# A nanobody interface on the helical face of SdhE

The nanobody covers a mostly helical patch of the FAD assembly factor SdhE from Candidatus Pelagibacteraceae. One helix, near the N-terminus, presents basic side chains, another presents glutamates, and a tyrosine and several aliphatic residues supply nonpolar surface.

Target sequence: MNKLDAIKRKIKYRSEYRGIKEMDLLLGSFVKKYINIFDYNELLSLYEILEKDDDVIFKWYTGKKENINIPKNKVSDTLKKFKLK

Starting nanobody: QVQLQESGGGLVQPGGSLRLSCAASGLTFELYAMGWFRQAPGKEREFVAMIFPISGTTDYADSVKGRFTISRDNGKNTVYLQMDSLKPEDTAVYYCAAVDGLNPRYRRPRYVDSWGQGTQVTVSS

Backbone model:
Amino acid sequence: MNKLDAIKRKIKYRSEYRGIKEMDLLLGSFVKKYINIFDYNELLSLYEILEKDDDVIFKWYTGKKENINIPKNKVSDTLKKFKLK
Amino acid sequence: QVQLQESGGGLVQPGGSLRLSCAASGLTFELYAMGWFRQAPGKEREFVAMIFPISGTTDYADSVKGRFTISRDNGKNTVYLQMDSLKPEDTAVYYCAAVDGLNPRYRRPRYVDSWGQGTQVTVSS
Repeated sequence: MNKLDAIKRKIKYRSEYRGIKEMDLLLGSFVKKYINIFDYNELLSLYEILEKDDDVIFKWYTGKKENINIPKNKVSDTLKKFKLK
Repeated sequence: QVQLQESGGGLVQPGGSLRLSCAASGLTFELYAMGWFRQAPGKEREFVAMIFPISGTTDYADSVKGRFTISRDNGKNTVYLQMDSLKPEDTAVYYCAAVDGLNPRYRRPRYVDSWGQGTQVTVSS
């Protein structure tokens, strides 16, 4: 299994099993839309975001002004703008 | 086949230091969280430290914070545990662990994907 397939499988599986229902829906939908659009470097950026706890990602996503160490890049900017529906 | 091979264990006096190494093969190392657990005689295997593959974030058990430092070298597929200020309570078999970096339950032994065979660390006068 090549590196691209490996990272896609990890991201896809874990985006659906985060433990907070709001985050499962948000990240699951985001991944479904972008998993086959992002290149490998973008998928690595997404993996780094997903390494964070759900509460950290949620506080960052909702704009709670905490220092939560979500890197600013094309992928995190795309996720920040992403809306359910 | 995933293989994790620990080295660097031994006998050391209290206050001494050891550096453990774990060489990994058969996995896409840069996508795994790598870490260490330990098991003292008569006790359950317990979490010691973890280092995440992409962010480089580290997590430590409270009992070892400030004394142990985990690091990784992706070019060598190797994870290290620098253990300083060792205490008799640190005596245990230390196991290298590979865990899915996105698994929030990585501190729990049952969610570890692969284990090494273990290396003995003994801290004694």

All three binder loops take part at the outset. In CDR1, L31 rests against target A6, I7, K10 and Y47, with a backbone hydrogen bond to Y47, and binder Y32 leans on target K10. In CDR2, F52, P53 and I54 gather around target E51, with P53 and I54 also meeting target Y47 and I54 reaching target E48. Binder I54 and S55 both hydrogen bond to target E51. From CDR3, L102 lies against target R14, Y47, L50 and E51.

The structures and effects on binding described here are a prediction model's estimates, presumably sensible but never measured. Each trial makes one or more swaps in the working design, the best binder found up to that point.

1. With S55R/G101I, predicted affinity falls. Binder S55 hydrogen bonds to target E51 beforehand, and binder G101 only grazes target Y47 and E51. The variant has no reliable placement on the target, so its contacts are unknown, but two much larger side chains may crowd this region.

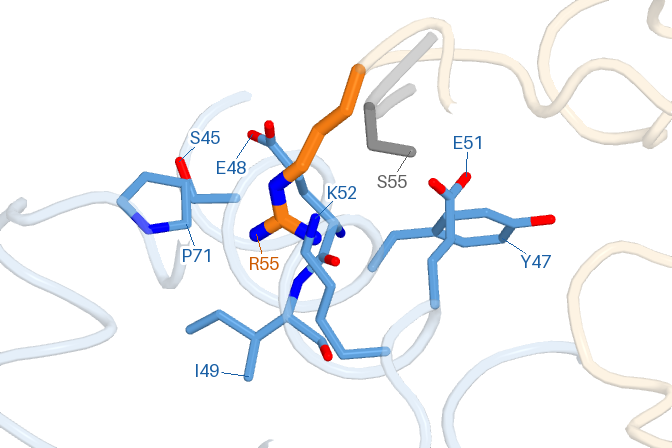
Binder S55R laid onto the earlier pose near target Y47, E48, E51 and K52, with the old side chain gray, the new one orange and target residues blue. The close-ups each come from a single predicted structure, whose polar contacts are dashed; a bond that most other predictions lack is treated as absent in the text.

2. L31R/P53K/D100K lowers predicted affinity. Binder L31 and P53 provide nonpolar packing, while D100 just brushes target K10 and Y47. No dependable complex emerges once all three are positively charged, perhaps because packing is lost and the basic helix repels the added charge.

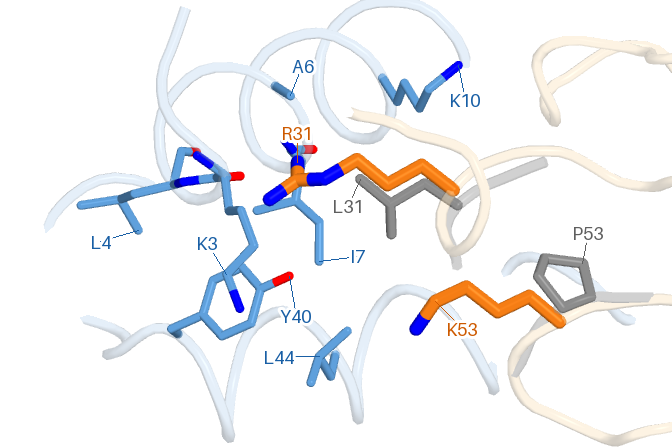
Binder L31R/P53K on the earlier pose, with target A6, I7, K10 and L44.

3. Under L31Y/S55Y/T57Q, predicted affinity drops. Tyrosines replace the binder's well-packed leucine and the serine bonded to target E51, while T57 has only marginal contact with target K52 to lose. The model cannot place this variant with confidence. Excess bulk is a plausible cause, though no one swap can be blamed.

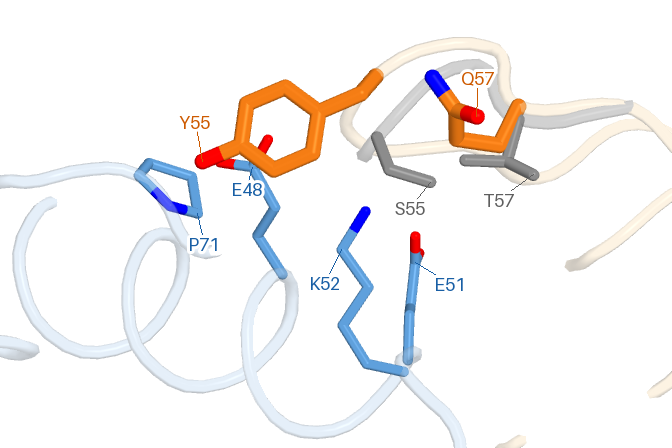
Binder S55Y/T57Q on the earlier pose, beside target E48, E51 and K52.

4. I54V is tried alone, and predicted affinity falls. Binder I54 touches target Y47, E48 and E51, and valine keeps its branched shape with one carbon fewer. Even this small trim leaves the binding mode uncertain, which suggests that the starting interface has little margin.

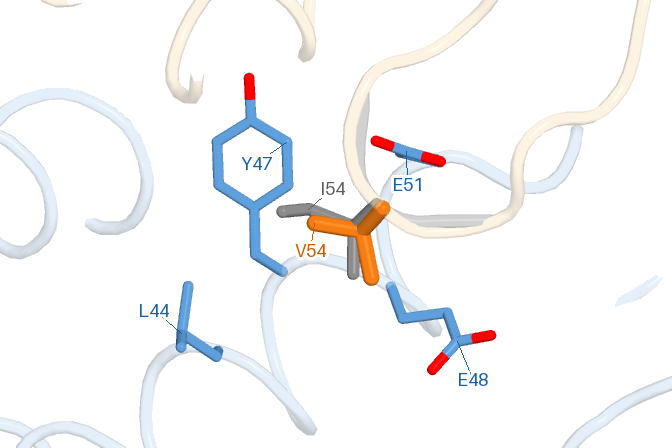
Binder I54V overlaid on the earlier pose, with target L44, Y47, E48 and E51.

5. The pair Y32F/S55A brings predicted affinity down. Each swap removes a binder hydroxyl, one from the ring against target K10 and one from the serine bonded to target E51. Losing the serine's side-chain bond is a reasonable explanation, but the swaps come together and yield no trustworthy structure.

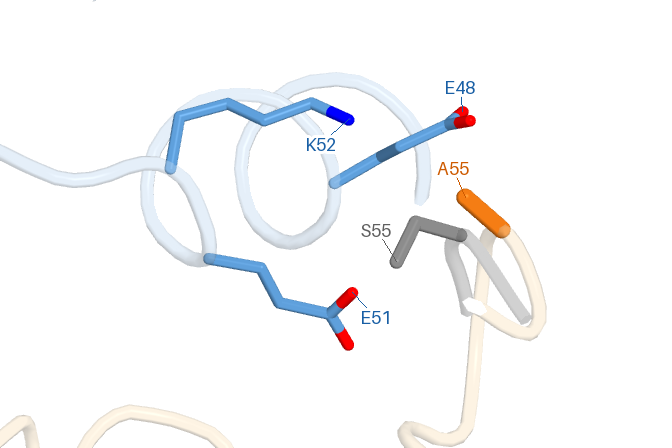
Binder S55A on the earlier pose, next to target E48, E51 and K52.

6. With L31F alone, predicted affinity declines. The binder's leucine spans both helices, from target A6, I7 and K10 across to Y47, whereas the phenylalanine variant finds no settled position. Both residues are hydrophobic, so the site appears to select for size and shape as well.

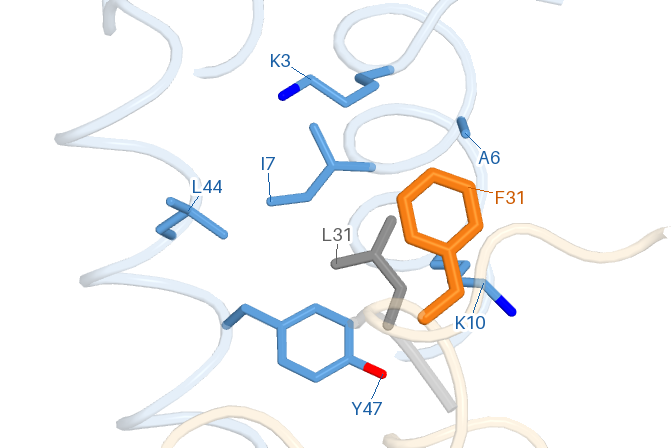
Binder L31F set into the earlier pose among target A6, I7, K10 and Y47.

7. L31N/T57R/D100V reduces predicted affinity. Binder T57 and D100 make only glancing contacts, so the likeliest loss is the nonpolar packing of L31, which a polar amide would reproduce poorly. This remains an inference, since the triple variant is not convincingly docked.

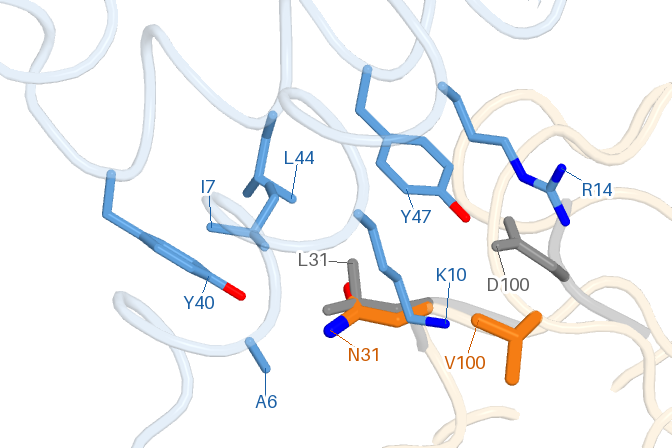
Binder L31N/D100V on the earlier pose, with target I7, K10, R14 and Y47.

8. After the single swap N103Y, predicted affinity falls. Binder N103 scarcely reaches target R14, yet the tyrosine variant has no well-defined binding mode. So faint a starting contact does not explain the result.

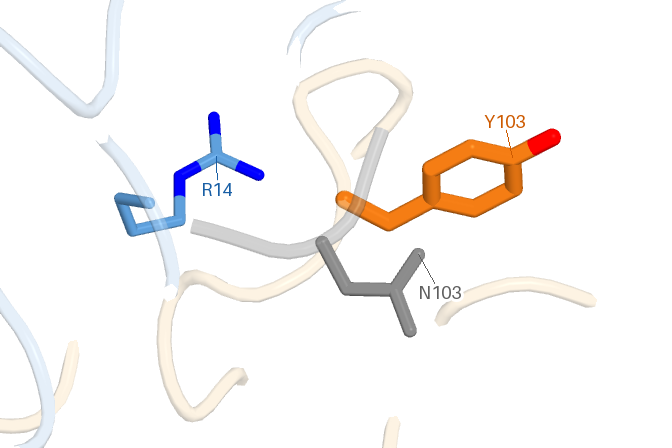
Binder N103Y beside target R14.

9. T57E/D100S/G101W sends predicted affinity down. All three original binder residues touch the target only lightly, and the variant's contacts cannot be read reliably. Tryptophan may need room that is unavailable near target Y47, or the loop may depend on glycine's flexibility. The starting nanobody remains the working design.

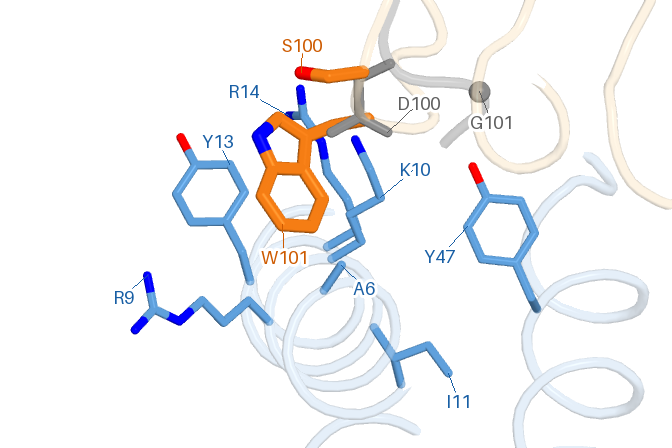
Binder D100S/G101W on the earlier pose, with target K10, Y13, R14 and Y47.

10. With P53V, predicted affinity rises. Binder P53 lies against target Y47 and E51, but valine keeps no consistent contact. Binder I54 also gives up its packing with target E48 and E51 and its backbone bond to E51. In exchange, binder S55 settles against target E48, and binder D100 against target K10. The benefit seems to be indirect, perhaps a reseating of the loops, and P53V is carried forward.

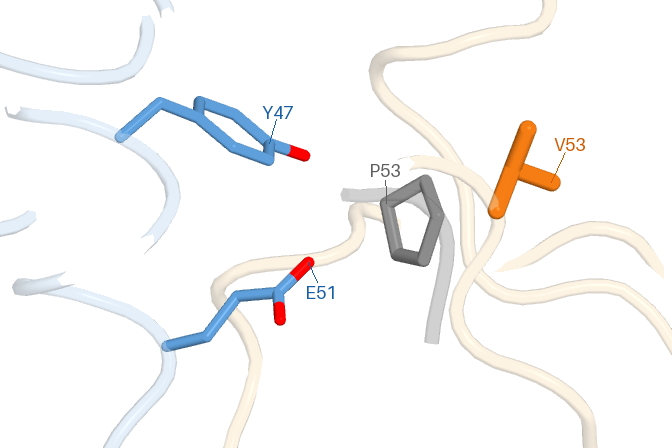
Binder P53V with target Y47 and E51.

11. F52D makes predicted affinity fall steeply. The binder's phenylalanine rests on target E51, and the aspartate variant cannot be positioned with any assurance. Removing that packing and bringing a carboxylate toward a glutamate probably both count against it.

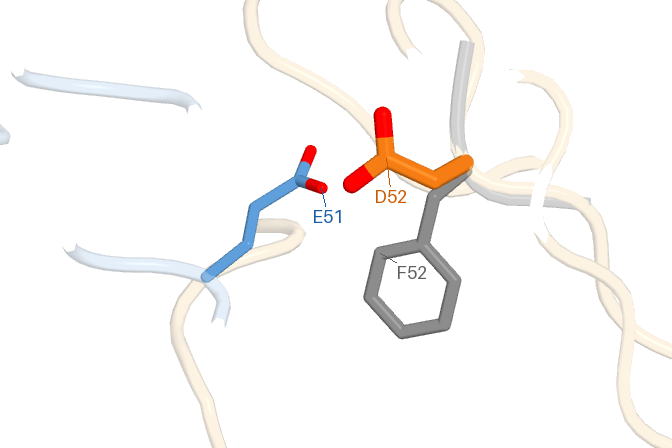
Binder F52D overlaid on the earlier pose, beside target E51.

12. For Y32F/G101S, predicted affinity drops sharply. In the working design, binder Y32 only skims target K10 and Y47, while binder G101 makes a backbone hydrogen bond to target Y47. Serine might disturb that backbone geometry, but no secure complex is predicted, and Y32F may share responsibility.

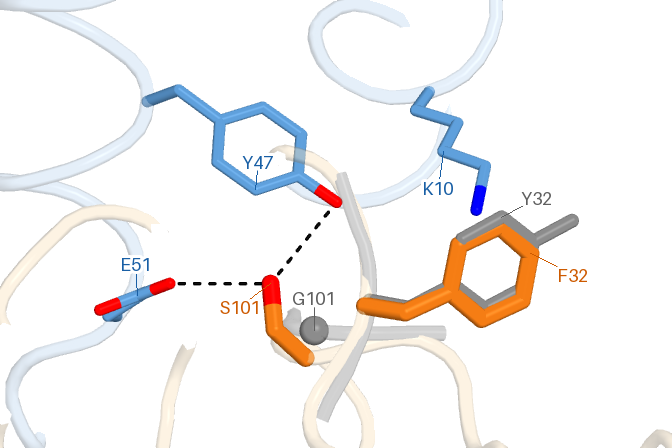
Binder Y32F/G101S with target K10, Y47 and E51.

13. T28I/I54V/T57S raises predicted affinity. Binder T28 hardly meets target K3 and Y40, whereas I28 packs against K3, presumably along the lysine's aliphatic stem. Binder V54 keeps the contact with target Y47 and adds E48, and binder S57 stays at the fringe of target K52. I54V lowers predicted affinity by itself in trial 4, so either the neighbouring V53 changes its effect or the other swaps outweigh it. All three enter the working design.

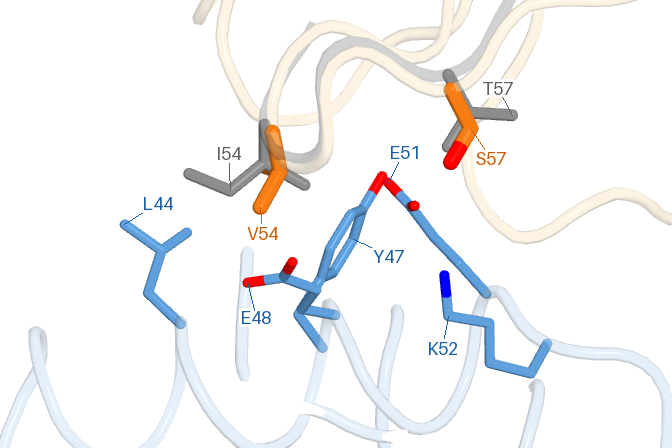
Binder I54V/T57S with target Y47, E48, E51 and K52.

14. With F52K/V53P, predicted affinity climbs. Binder K52 packs against target E51 as the phenylalanine does, and the restored proline regains contact with target Y47. Binder V54 and S55 gain backbone hydrogen bonds to target E51, and binder Y32 closes on target K10. A positive charge near this glutamate would fit the opposite result for aspartate in trial 11, although no salt bridge is seen and neither swap is isolated. Both are kept.

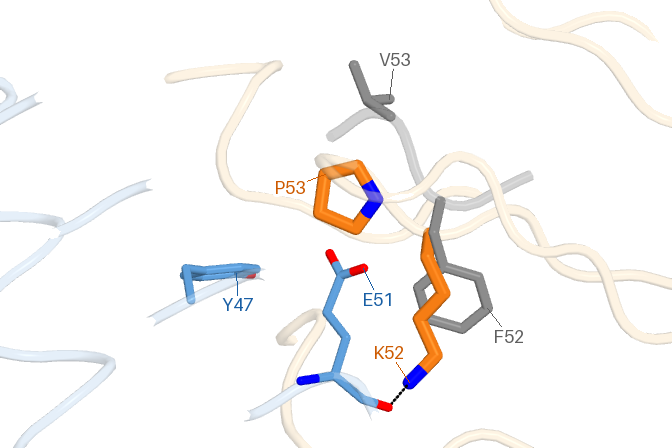
Binder F52K/V53P with target Y47 and E51.

15. V54L/L102F/N103S lowers predicted affinity. Binder L54 extends to target L44 and binder F102 to target K10, each keeping its predecessor's contacts, and binder P53 adds target E51. However, binder S103 loses the asparagine's packing against target R14, and binder S55 comes away from target E48. These losses may outweigh the gains, so reaching more of the target need not mean a better fit.

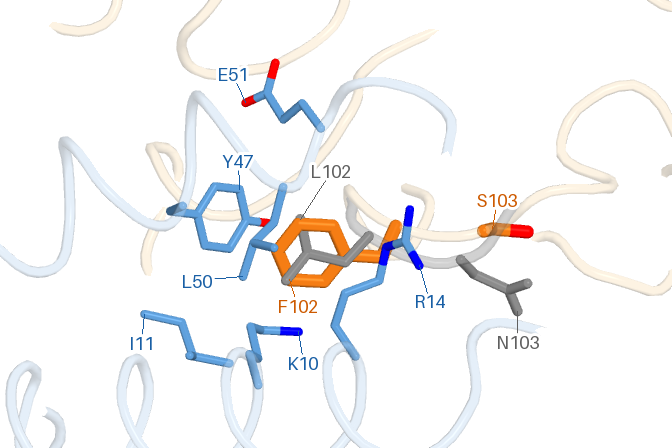
Binder L102F/N103S with target K10, R14, Y47, L50 and E51.

16. Under P53L/V54L/L102K, predicted affinity falls a long way. Binder P53 and V54 sit on target Y47, and binder L102 lies among target R14, Y47, L50 and E51. The variant gives no credible pose. Lysine would bring a charge into a partly nonpolar site beside an arginine, though the CDR2 swaps could also be costly.

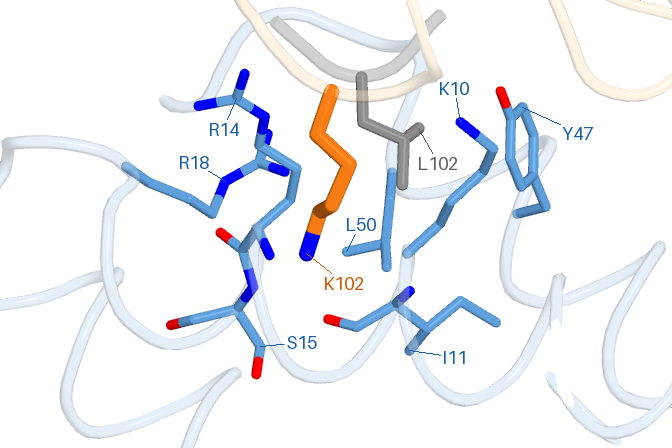
Binder L102K on the earlier pose, among target K10, R14, Y47 and L50.

17. V54N/D100W/N103Y produces a large fall in predicted affinity. In the working design, binder D100 forms a salt bridge with target R14, binder N103 packs against the same arginine, and binder V54 covers target Y47 and E48. The swaps remove the charge, add two large rings and make position 54 polar. Any of these could explain why the model no longer settles on a complex.

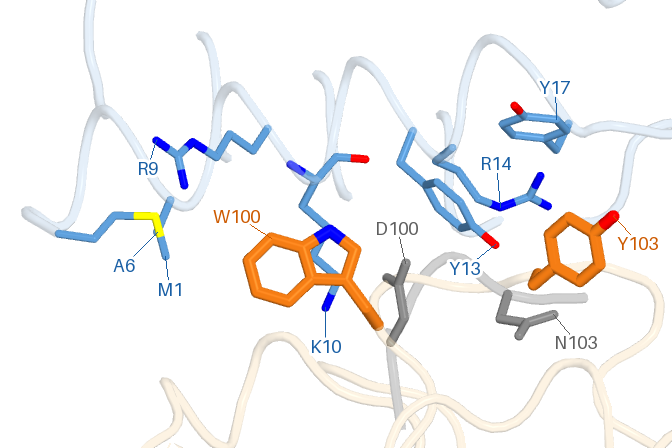
Binder D100W/N103Y with target K10, Y13, R14 and Y17.

The best design overall is the one from trial 14: QVQLQESGGGLVQPGGSLRLSCAASGLIFELYAMGWFRQAPGKEREFVAMIKPVSGSTDYADSVKGRFTISRDNGKNTVYLQMDSLKPEDTAVYYCAAVDGLNPRYRRPRYVDSWGQGTQVTVSS

It differs from the start by T28I/F52K/I54V/T57S, position 53 having returned to proline. Its predicted affinity is far higher than that of the starting nanobody, and its interface is modelled with moderate confidence.

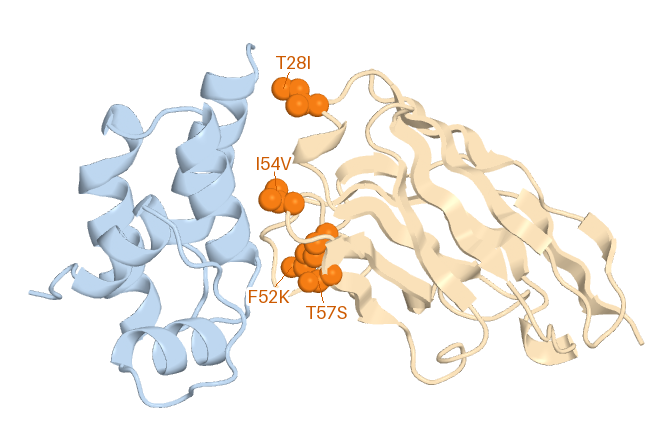
The final complex, with the target pale blue, the binder pale orange and the side chains that differ from the start as orange spheres.

The predictions favor a binder that surrounds target Y47 with compact nonpolar residues and complements the charges on either side. Binder L31 and L102 each link the two helices, and leucine is the preferred residue among those tried at both, although only position 31 is tested by a single swap. Around them, binder I28 covers target K3, binder E30 hydrogen bonds to target Y40, and binder Y32 rests on target K10.

Facing target E48 and E51, the favored CDR2 has lysine at 52, proline at 53, a small branched residue at 54 and a hydrogen-bonding serine at 55, with the choices at 53 and 54 apparently depending on context. Facing target R14, the favored CDR3 has aspartate at 100 and asparagine at 103, while glycine at 101 bonds through its backbone to target Y47.

The clearest things to avoid, according to the predictions, are an acidic residue at binder position 52 and aromatic rings at 31 or 103. Combined swaps also argue, less directly, against replacing binder S55, D100 or G101, and against polar or charged side chains at 31, 54 and 102.